Interviewer: Which surface does the binder cover? The target is the ribosomal silencing factor RsfS from Eubacteriales: MNEKELSKKITGALIDKKGVDIVEIHVGSLTTLADYFILATGTSDRHMQTLADSVEEKMDEVGIAPRNNEERKNTSWILLDYGDVVVNIFDEDSRKLYNLERLWADGDIVRIEELIKEHDN

The starting design is a 93-residue minibinder: MKSKEELKKEMIEVLKKIFEDFPEVFGDDPEEKVKVLKKMGISQLSSIVKTFMILLEIIKKFAKKGIYSKRQLILMEKYLKELKELYEEAKKQ

The predicted pose of the binder on its target:
Amino acid sequence: MNEKELSKKITGALIDKKGVDIVEIHVGSLTTLADYFILATGTSDRHMQTLADSVEEKMDEVGIAPRNNEERKNTSWILLDYGDVVVNIFDEDSRKLYNLERLWADGDIVRIEELIKEHDN
Amino acid sequence: MKSKEELKKEMIEVLKKIFEDFPEVFGDDPEEKVKVLKKMGISQLSSIVKTFMILLEIIKKFAKKGIYSKRQLILMEKYLKELKELYEEAKKQ
Repeated sequence: MNEKELSKKITGALIDKKGVDIVEIHVGSLTTLADYFILATGTSDRHMQTLADSVEEKMDEVGIAPRNNEERKNTSWILLDYGDVVVNIFDEDSRKLYNLERLWADGDIVRIEELIKEHDN
Repeated sequence: MKSKEELKKEMIEVLKKIFEDFPEVFGDDPEEKVKVLKKMGISQLSSIVKTFMILLEIIKKFAKKGIYSKRQLILMEKYLKELKELYEEAKKQ
């Protein structure tokens, strides 16, 4: 499964559970450490866990586990590291605090509206 | 050989320096960011370190002349090297 297919499965899992402000950032031309960052916001601790569980369930269907398997007690930032794709699920305050997408304001960002169109097709 | 707790402490210390030295990128709230990171286990924190290694590599590629001082560019290289060493050490654990 290539990195684009992997990213699509992950963003689909986030869309299915109504992740907020889902953003896909292509970083593969800029670094060798990953190909995509995926960002999403959950509206509550429970919603963040639901988003993370949905991603893990979808990835488990294709036999891929995240490299970071620790218990998710932190409810401000859940990170799922799939190697070529790194998934970041924030609460609203932490999304603003870390502001990871700031560096790509001009560039390689695909927003939730486009991702929903791809997921539905 | 460093313990998991020593390694976590060192990762957070380097990340804190990055937040303090590059507020134009990461914002003005380094202590608040550190507070969140202290709640993480070593495996998740290692992936956070990977994330900031990626961000620093990207910043270096987009660092236009005049945006960052020479001192800031030297610090980016220093911190990137430190994060890489900590990341590789964590993988051995």

Designer: It covers a largely hydrophobic face, with the target's Phe37, Trp77 and Leu79 on strands, and Leu30, Tyr98, Leu103 and Trp104 in flanking helices. Every structure and effect on binding here is computed, not measured.

Interviewer: Take lysine in place of the binder's Ile58, which packs on the target's Val27, Leu30 and Trp104. Better, worse or a tie?

Designer: Better, by prediction, so it carries forward. Lys58 lies against the target's Leu30, Leu103 and Trp104, though the binder's Glu57 loses a hydrogen bond. Lysine's long stem probably preserves packing while its charged tip reaches water.

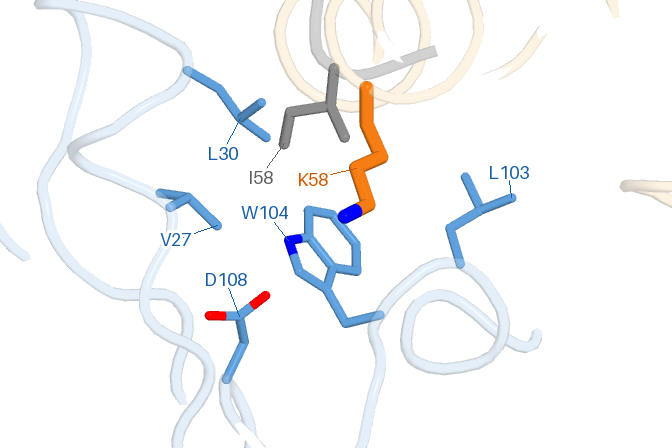
Lysine in place of Ile58 near the target's Leu30, Leu103 and Trp104, with the old side chain gray, the new orange and target residues blue. Dashes in these pictures mark polar contacts in a single prediction; the text follows the consensus of the predictions, so the two can differ.

Interviewer: The binder's Ser47 touches the target's Leu79 and hydrogen-bonds to Asp81. With asparagine in its place, does binding increase or decrease?

Designer: Predicted binding decreases sharply, and the complex cannot be modelled with confidence. The larger side chain may not fit so close to the sheet.

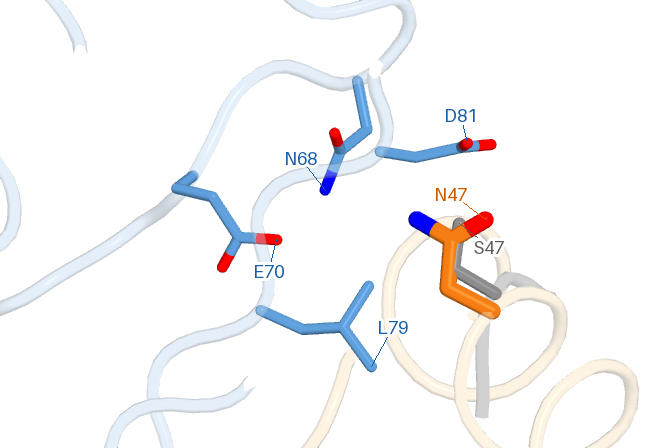
Asparagine in place of Ser47, with the target's Leu79 and Asp81.

Interviewer: Is valine in place of the binder's Thr51, which rests on the target's Phe37, favourable?

Designer: Strongly favourable in the prediction, and it is kept. The contact remains, but a methyl replaces a hydroxyl within much the same shape, probably sparing the cost of burying a polar group.

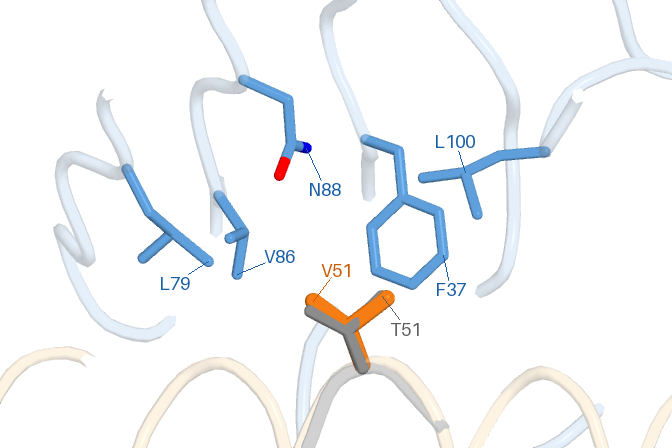
Valine in place of Thr51, with the target's Phe37, Leu79 and Leu100.

Interviewer: Suppose the best design so far acquires tyrosine in place of Phe62, now against the target's Leu103. Which way does binding move?

Designer: Probably nowhere, so phenylalanine stays. Tyrosine only grazes the target's Asp106, suggesting a peripheral position.

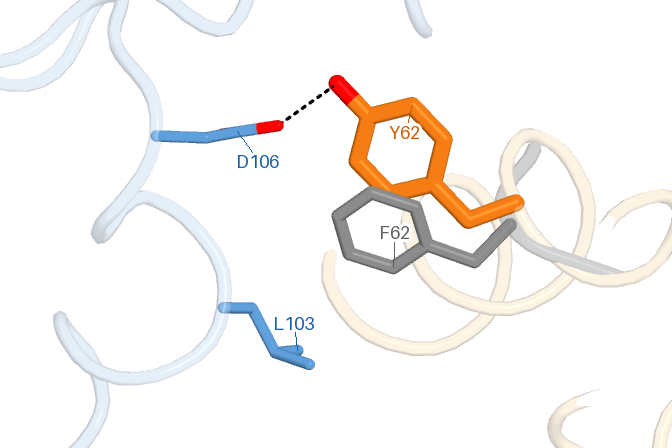
Tyrosine in place of Phe62, with the target's Leu103 and Asp106.

Interviewer: Consider histidine in place of Gln44, tyrosine in place of Ile48, tryptophan in place of Ile54 and phenylalanine in place of Leu55. On the target, the originals respectively touch Glu70; Trp77 and Leu79; Val27, Thr31, Leu33 and Phe37; and Leu103 and Trp104. Better or worse?

Designer: Far worse, as modelled. His44 and Tyr48 form new hydrogen bonds, but Trp54 loses the target's Leu33 and Phe55 loses its Trp104. The rings may crowd the interface, though no single mutation can be blamed.

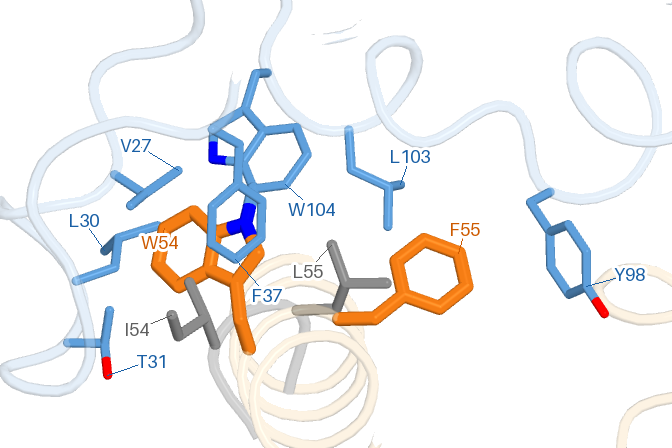
Tryptophan in place of Ile54 and phenylalanine in place of Leu55, with the target's Val27, Phe37, Leu103 and Trp104.

Interviewer: How would you classify tyrosine in place of Lys33, phenylalanine in place of both Met40 and Ile54, and lysine in place of Ile59? Lys33 meets the target's Leu97 and Tyr98, Met40 its Trp77, Ile54 the patch around Phe37, and Ile59 its Leu103.

Designer: A large predicted decrease. Both phenylalanines find extra partners, yet the binder's Lys50, Phe52 and Lys58 lose packing. Added bulk may shift the helix, but these mutations cannot be separated.

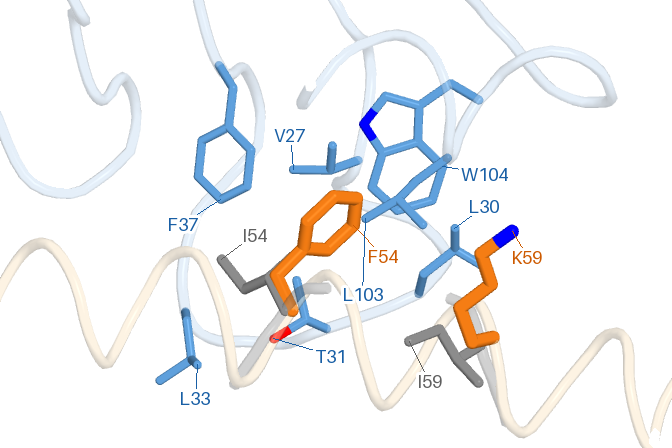
Phenylalanine in place of Ile54 and lysine in place of Ile59, with the target's Leu33, Phe37 and Leu103.

Interviewer: Is serine in place of Val25, a binder loop residue against the target's Leu103, favourable or unfavourable?

Designer: Neither; it looks neutral, and valine stays. Serine trades that packing for a backbone hydrogen bond to the target's Arg102, which needs no particular side chain.

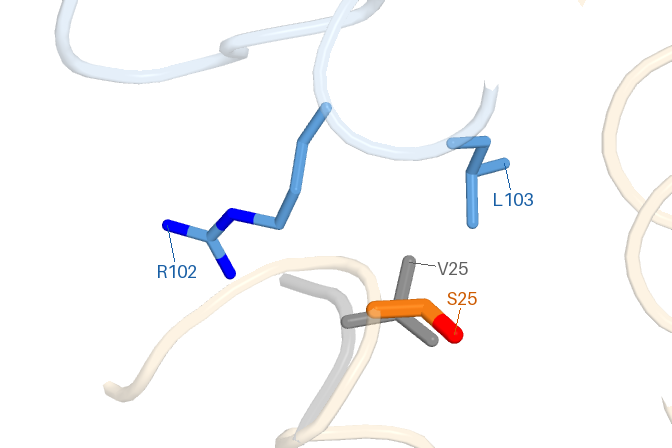
Serine in place of Val25, with the target's Arg102 and Leu103.

Interviewer: Imagine isoleucine in place of Val36, asparagine in place of Lys39, and alanine in place of both Ser47 and Ile48. Val36 touches the target's Tyr98 and Lys39 skims its Asn74, while Ser47 bonds to its Asp81 and Ile48 covers Trp77 and Leu79. Where does binding go?

Designer: Upward, most likely, and all four carry forward. Ile36 adds the target's Ser76, while Asn39 remains marginal. Ala47 gives up the hydrogen bond, but both alanines still pack, and the binder's Met40 and Gln44 now reach the target's Leu79. Smaller residues may let the helix settle closer, though the credit belongs to the group.

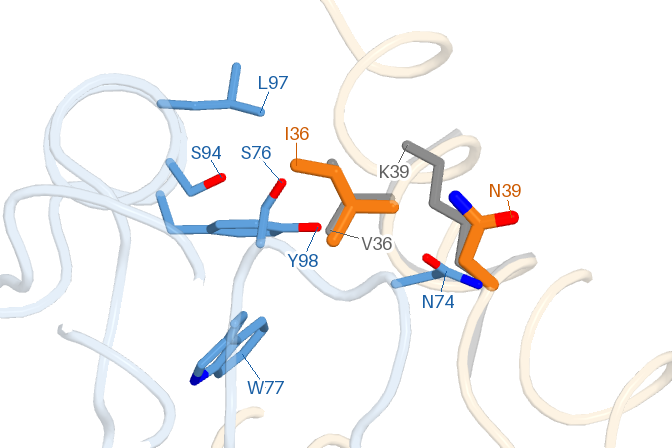
Isoleucine in place of Val36 and asparagine in place of Lys39, with the target's Asn74, Ser76 and Tyr98.

Interviewer: How would you tag lysine in place of the binder's Glu57, which brushes the target's Leu30?

Designer: A predicted tie, so it is not adopted. Lysine hydrogen-bonds to the target's Thr31, but an exposed bond may gain little over bonding to water.

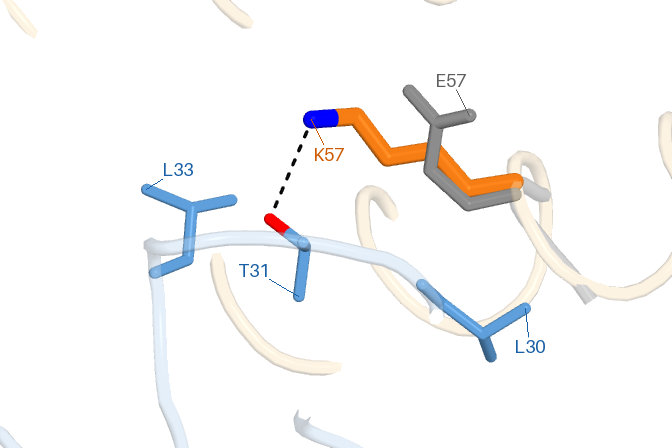
Lysine in place of Glu57, with the target's Leu30 and Thr31.

Interviewer: Now take serine in place of Asp29, lysine in place of Leu55, leucine in place of Lys58 and glutamate in place of Ile59. Asp29 skims the target's Leu97, and the others share its Leu103. Leu55 and Lys58 also touch its Trp104, and Lys58 reaches Leu30 and now forms a salt bridge with Asp106. Increased or decreased binding?

Designer: Decreased, the prediction says. Ser29 stays marginal and Lys55 still packs, adding a hydrogen bond, but Leu58 retains only the target's Leu30 and Glu59 has no lasting contact. Lost hydrophobic cover and the missing salt bridge could both contribute.

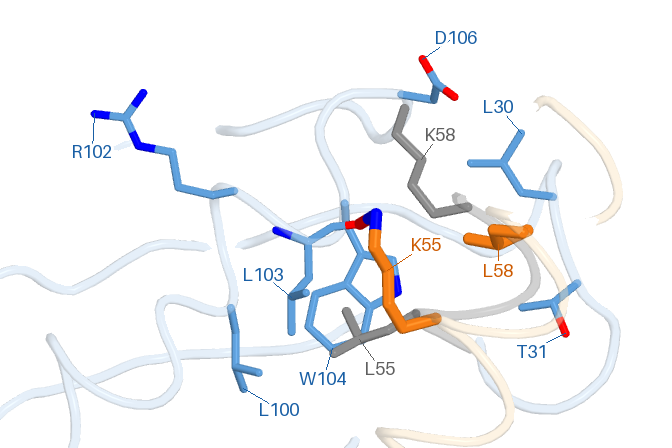
Leucine in place of Lys58 and lysine in place of Leu55, with the target's Leu103, Trp104 and Asp106.

Interviewer: The binder's Lys50 forms a salt bridge with the target's Asp81, bonds to the backbone of Leu33 and Gly83, and lies near the like-charged Arg67. Is asparagine in its place favourable?

Designer: Unfavourable, as computed. Asparagine hardly reaches the target and makes none of those bonds. Lysine's length and charge apparently outweigh any repulsion.

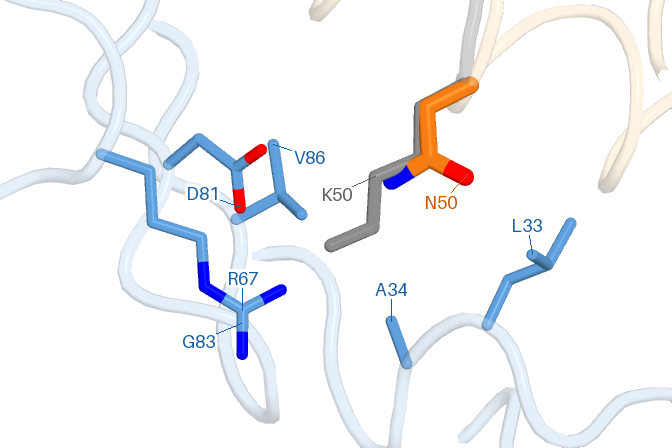
Asparagine in place of Lys50, with the target's Leu33, Arg67, Asp81 and Gly83.

Interviewer: Would glutamate in place of the binder's Asn39, which grazes the target's Asn74, move binding?

Designer: It is expected to stay flat, so asparagine remains. Glutamate is just as distant, with little to grip.

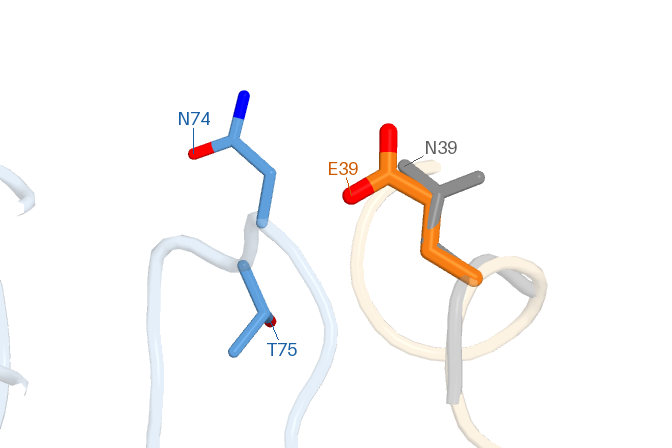
Glutamate in place of Asn39, with the target's Asn74 and Thr75.

Interviewer: Is isoleucine in place of the binder's Glu32, which leans on the target's Leu97, better or worse?

Designer: A tie in the prediction, and glutamate stays. Isoleucine touches the same leucine, perhaps too exposed for extra hydrophobicity to matter.

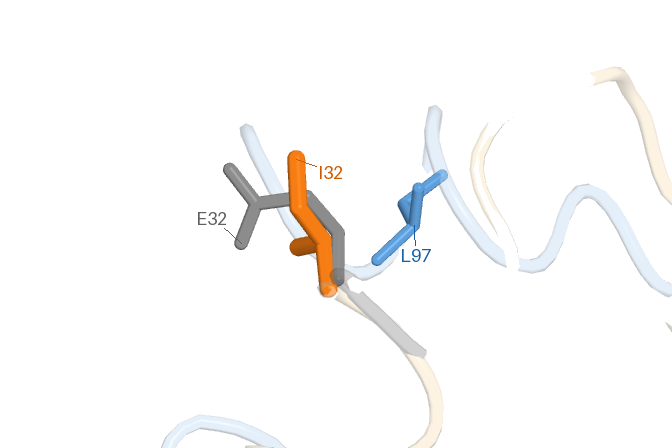
Isoleucine in place of Glu32, with the target's Leu97.

Interviewer: Classify tyrosine in place of Phe26, valine in place of both Ile36 and Leu55, and alanine in place of Val51. Phe26 skims the target's Arg102, Ile36 covers its Ser76 and Tyr98, Leu55 its Leu103 and Trp104, and Val51 its Phe37 and Leu100.

Designer: Computed binding falls steeply. Tyr26 is marginal, while Val36, Val55 and Ala51 lose the target's Ser76, Leu103 and Leu100 respectively. Together, the shorter side chains probably leave gaps.

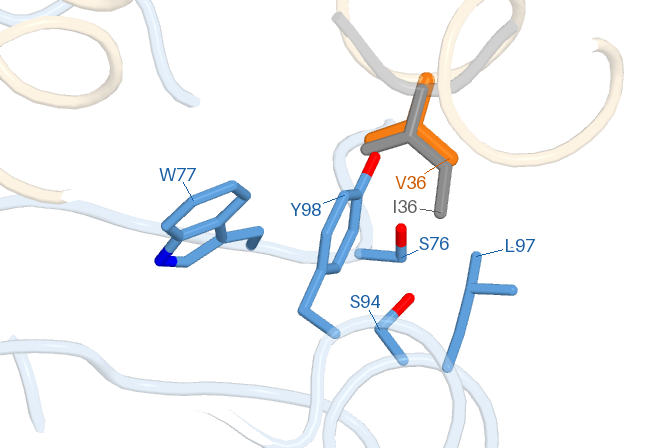
Valine in place of Ile36, with the target's Ser76 and Tyr98.

Interviewer: The binder's Val25 now bonds through its backbone to the target's Arg102. Is glutamine in its place favourable?

Designer: It looks neutral and is not kept. Glutamine bonds to the backbone of the target's Asn99 and touches Leu103. As with serine, the loop seems tolerant.

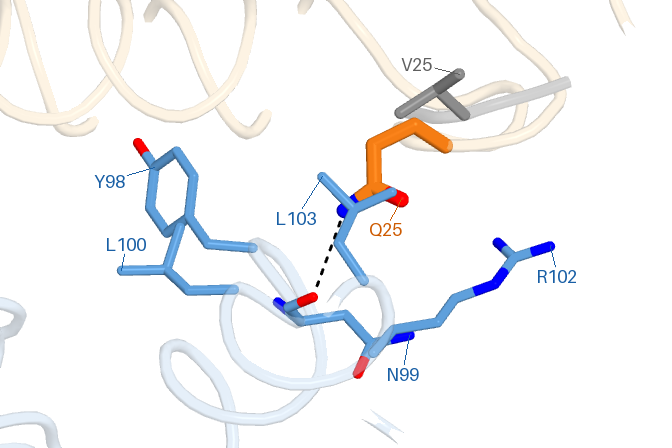
Glutamine in place of Val25, with the target's Asn99, Arg102 and Leu103.

Interviewer: If the binder acquires tyrosine in place of Phe52, which sits against the target's Trp77 and Tyr98, where does binding move?

Designer: Probably nowhere, so phenylalanine remains. Tyrosine keeps Trp77 but loses Tyr98, and the binder's Leu37 picks up that same tryptophan, perhaps compensating.

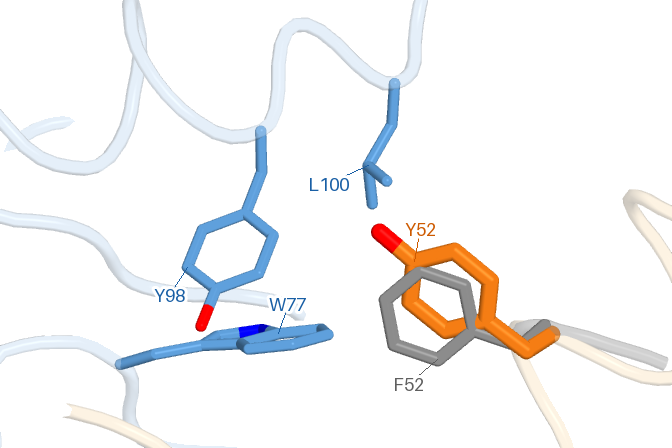
Tyrosine in place of Phe52, with the target's Trp77 and Tyr98.

Interviewer: Consider arginine in place of Glu24, isoleucine in place of Val25, glycine in place of Ala47 and proline in place of Ile59. Glu24 grazes the target's Arg102 and Val25 bonds to it, while Ala47 touches its Leu79 and Ile59 its Leu103. Better, worse or a tie?

Designer: Predicted worse. Arg24 stays marginal and Ile25 adds the target's Leu103, but Pro59 loses it, and the binder's grip on the target's Leu79 loosens. Glycine and proline may also unsettle the helix, though neither is tested alone.

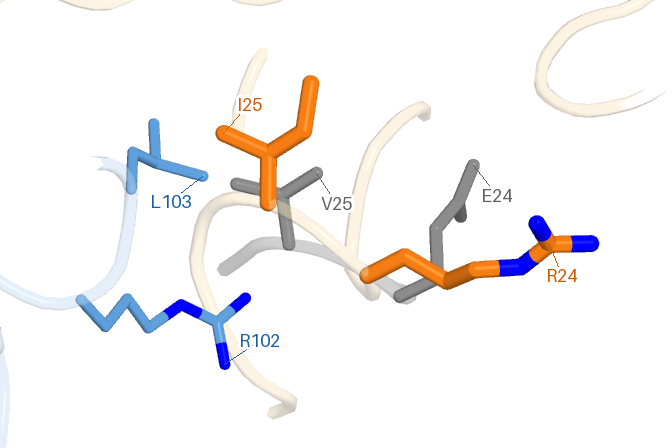
Isoleucine in place of Val25 and arginine in place of Glu24, with the target's Arg102 and Leu103.

Interviewer: Which design is best overall?

Designer: The one with Ile36, Asn39, Ala47, Ala48, Val51 and Lys58, predicted to bind far better than the start, with a confidently modelled interface: MKSKEELKKEMIEVLKKIFEDFPEVFGDDPEEKVKILKNMGISQLSAAVKVFMILLEKIKKFAKKGIYSKRQLILMEKYLKELKELYEEAKKQ

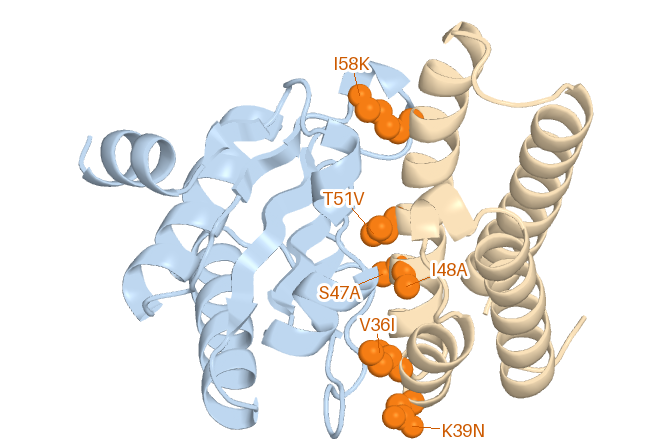
The final complex, with the target pale blue, the binder pale orange and the changed side chains as orange spheres.

Interviewer: What does this target want from a binder?

Designer: The predictions favor a closely fitted hydrophobic helix with lysines at its edges. Single mutations support Val51 against the target's Phe37, Lys50 reaching its Asp81, and Lys58 across its Leu103 and Trp104. Grouped mutations suggest, less firmly, alanines at binder positions 47 and 48 over the target's Leu79, and medium-sized aliphatic side chains at 36, 54, 55 and 59.

Binder positions 25, 32, 39, 57 and 62 appear more forgiving. The predictions argue against asparagine at 47 or 50, and against combinations that crowd the core with rings, hollow it out, or put glycine and proline in the binding helix.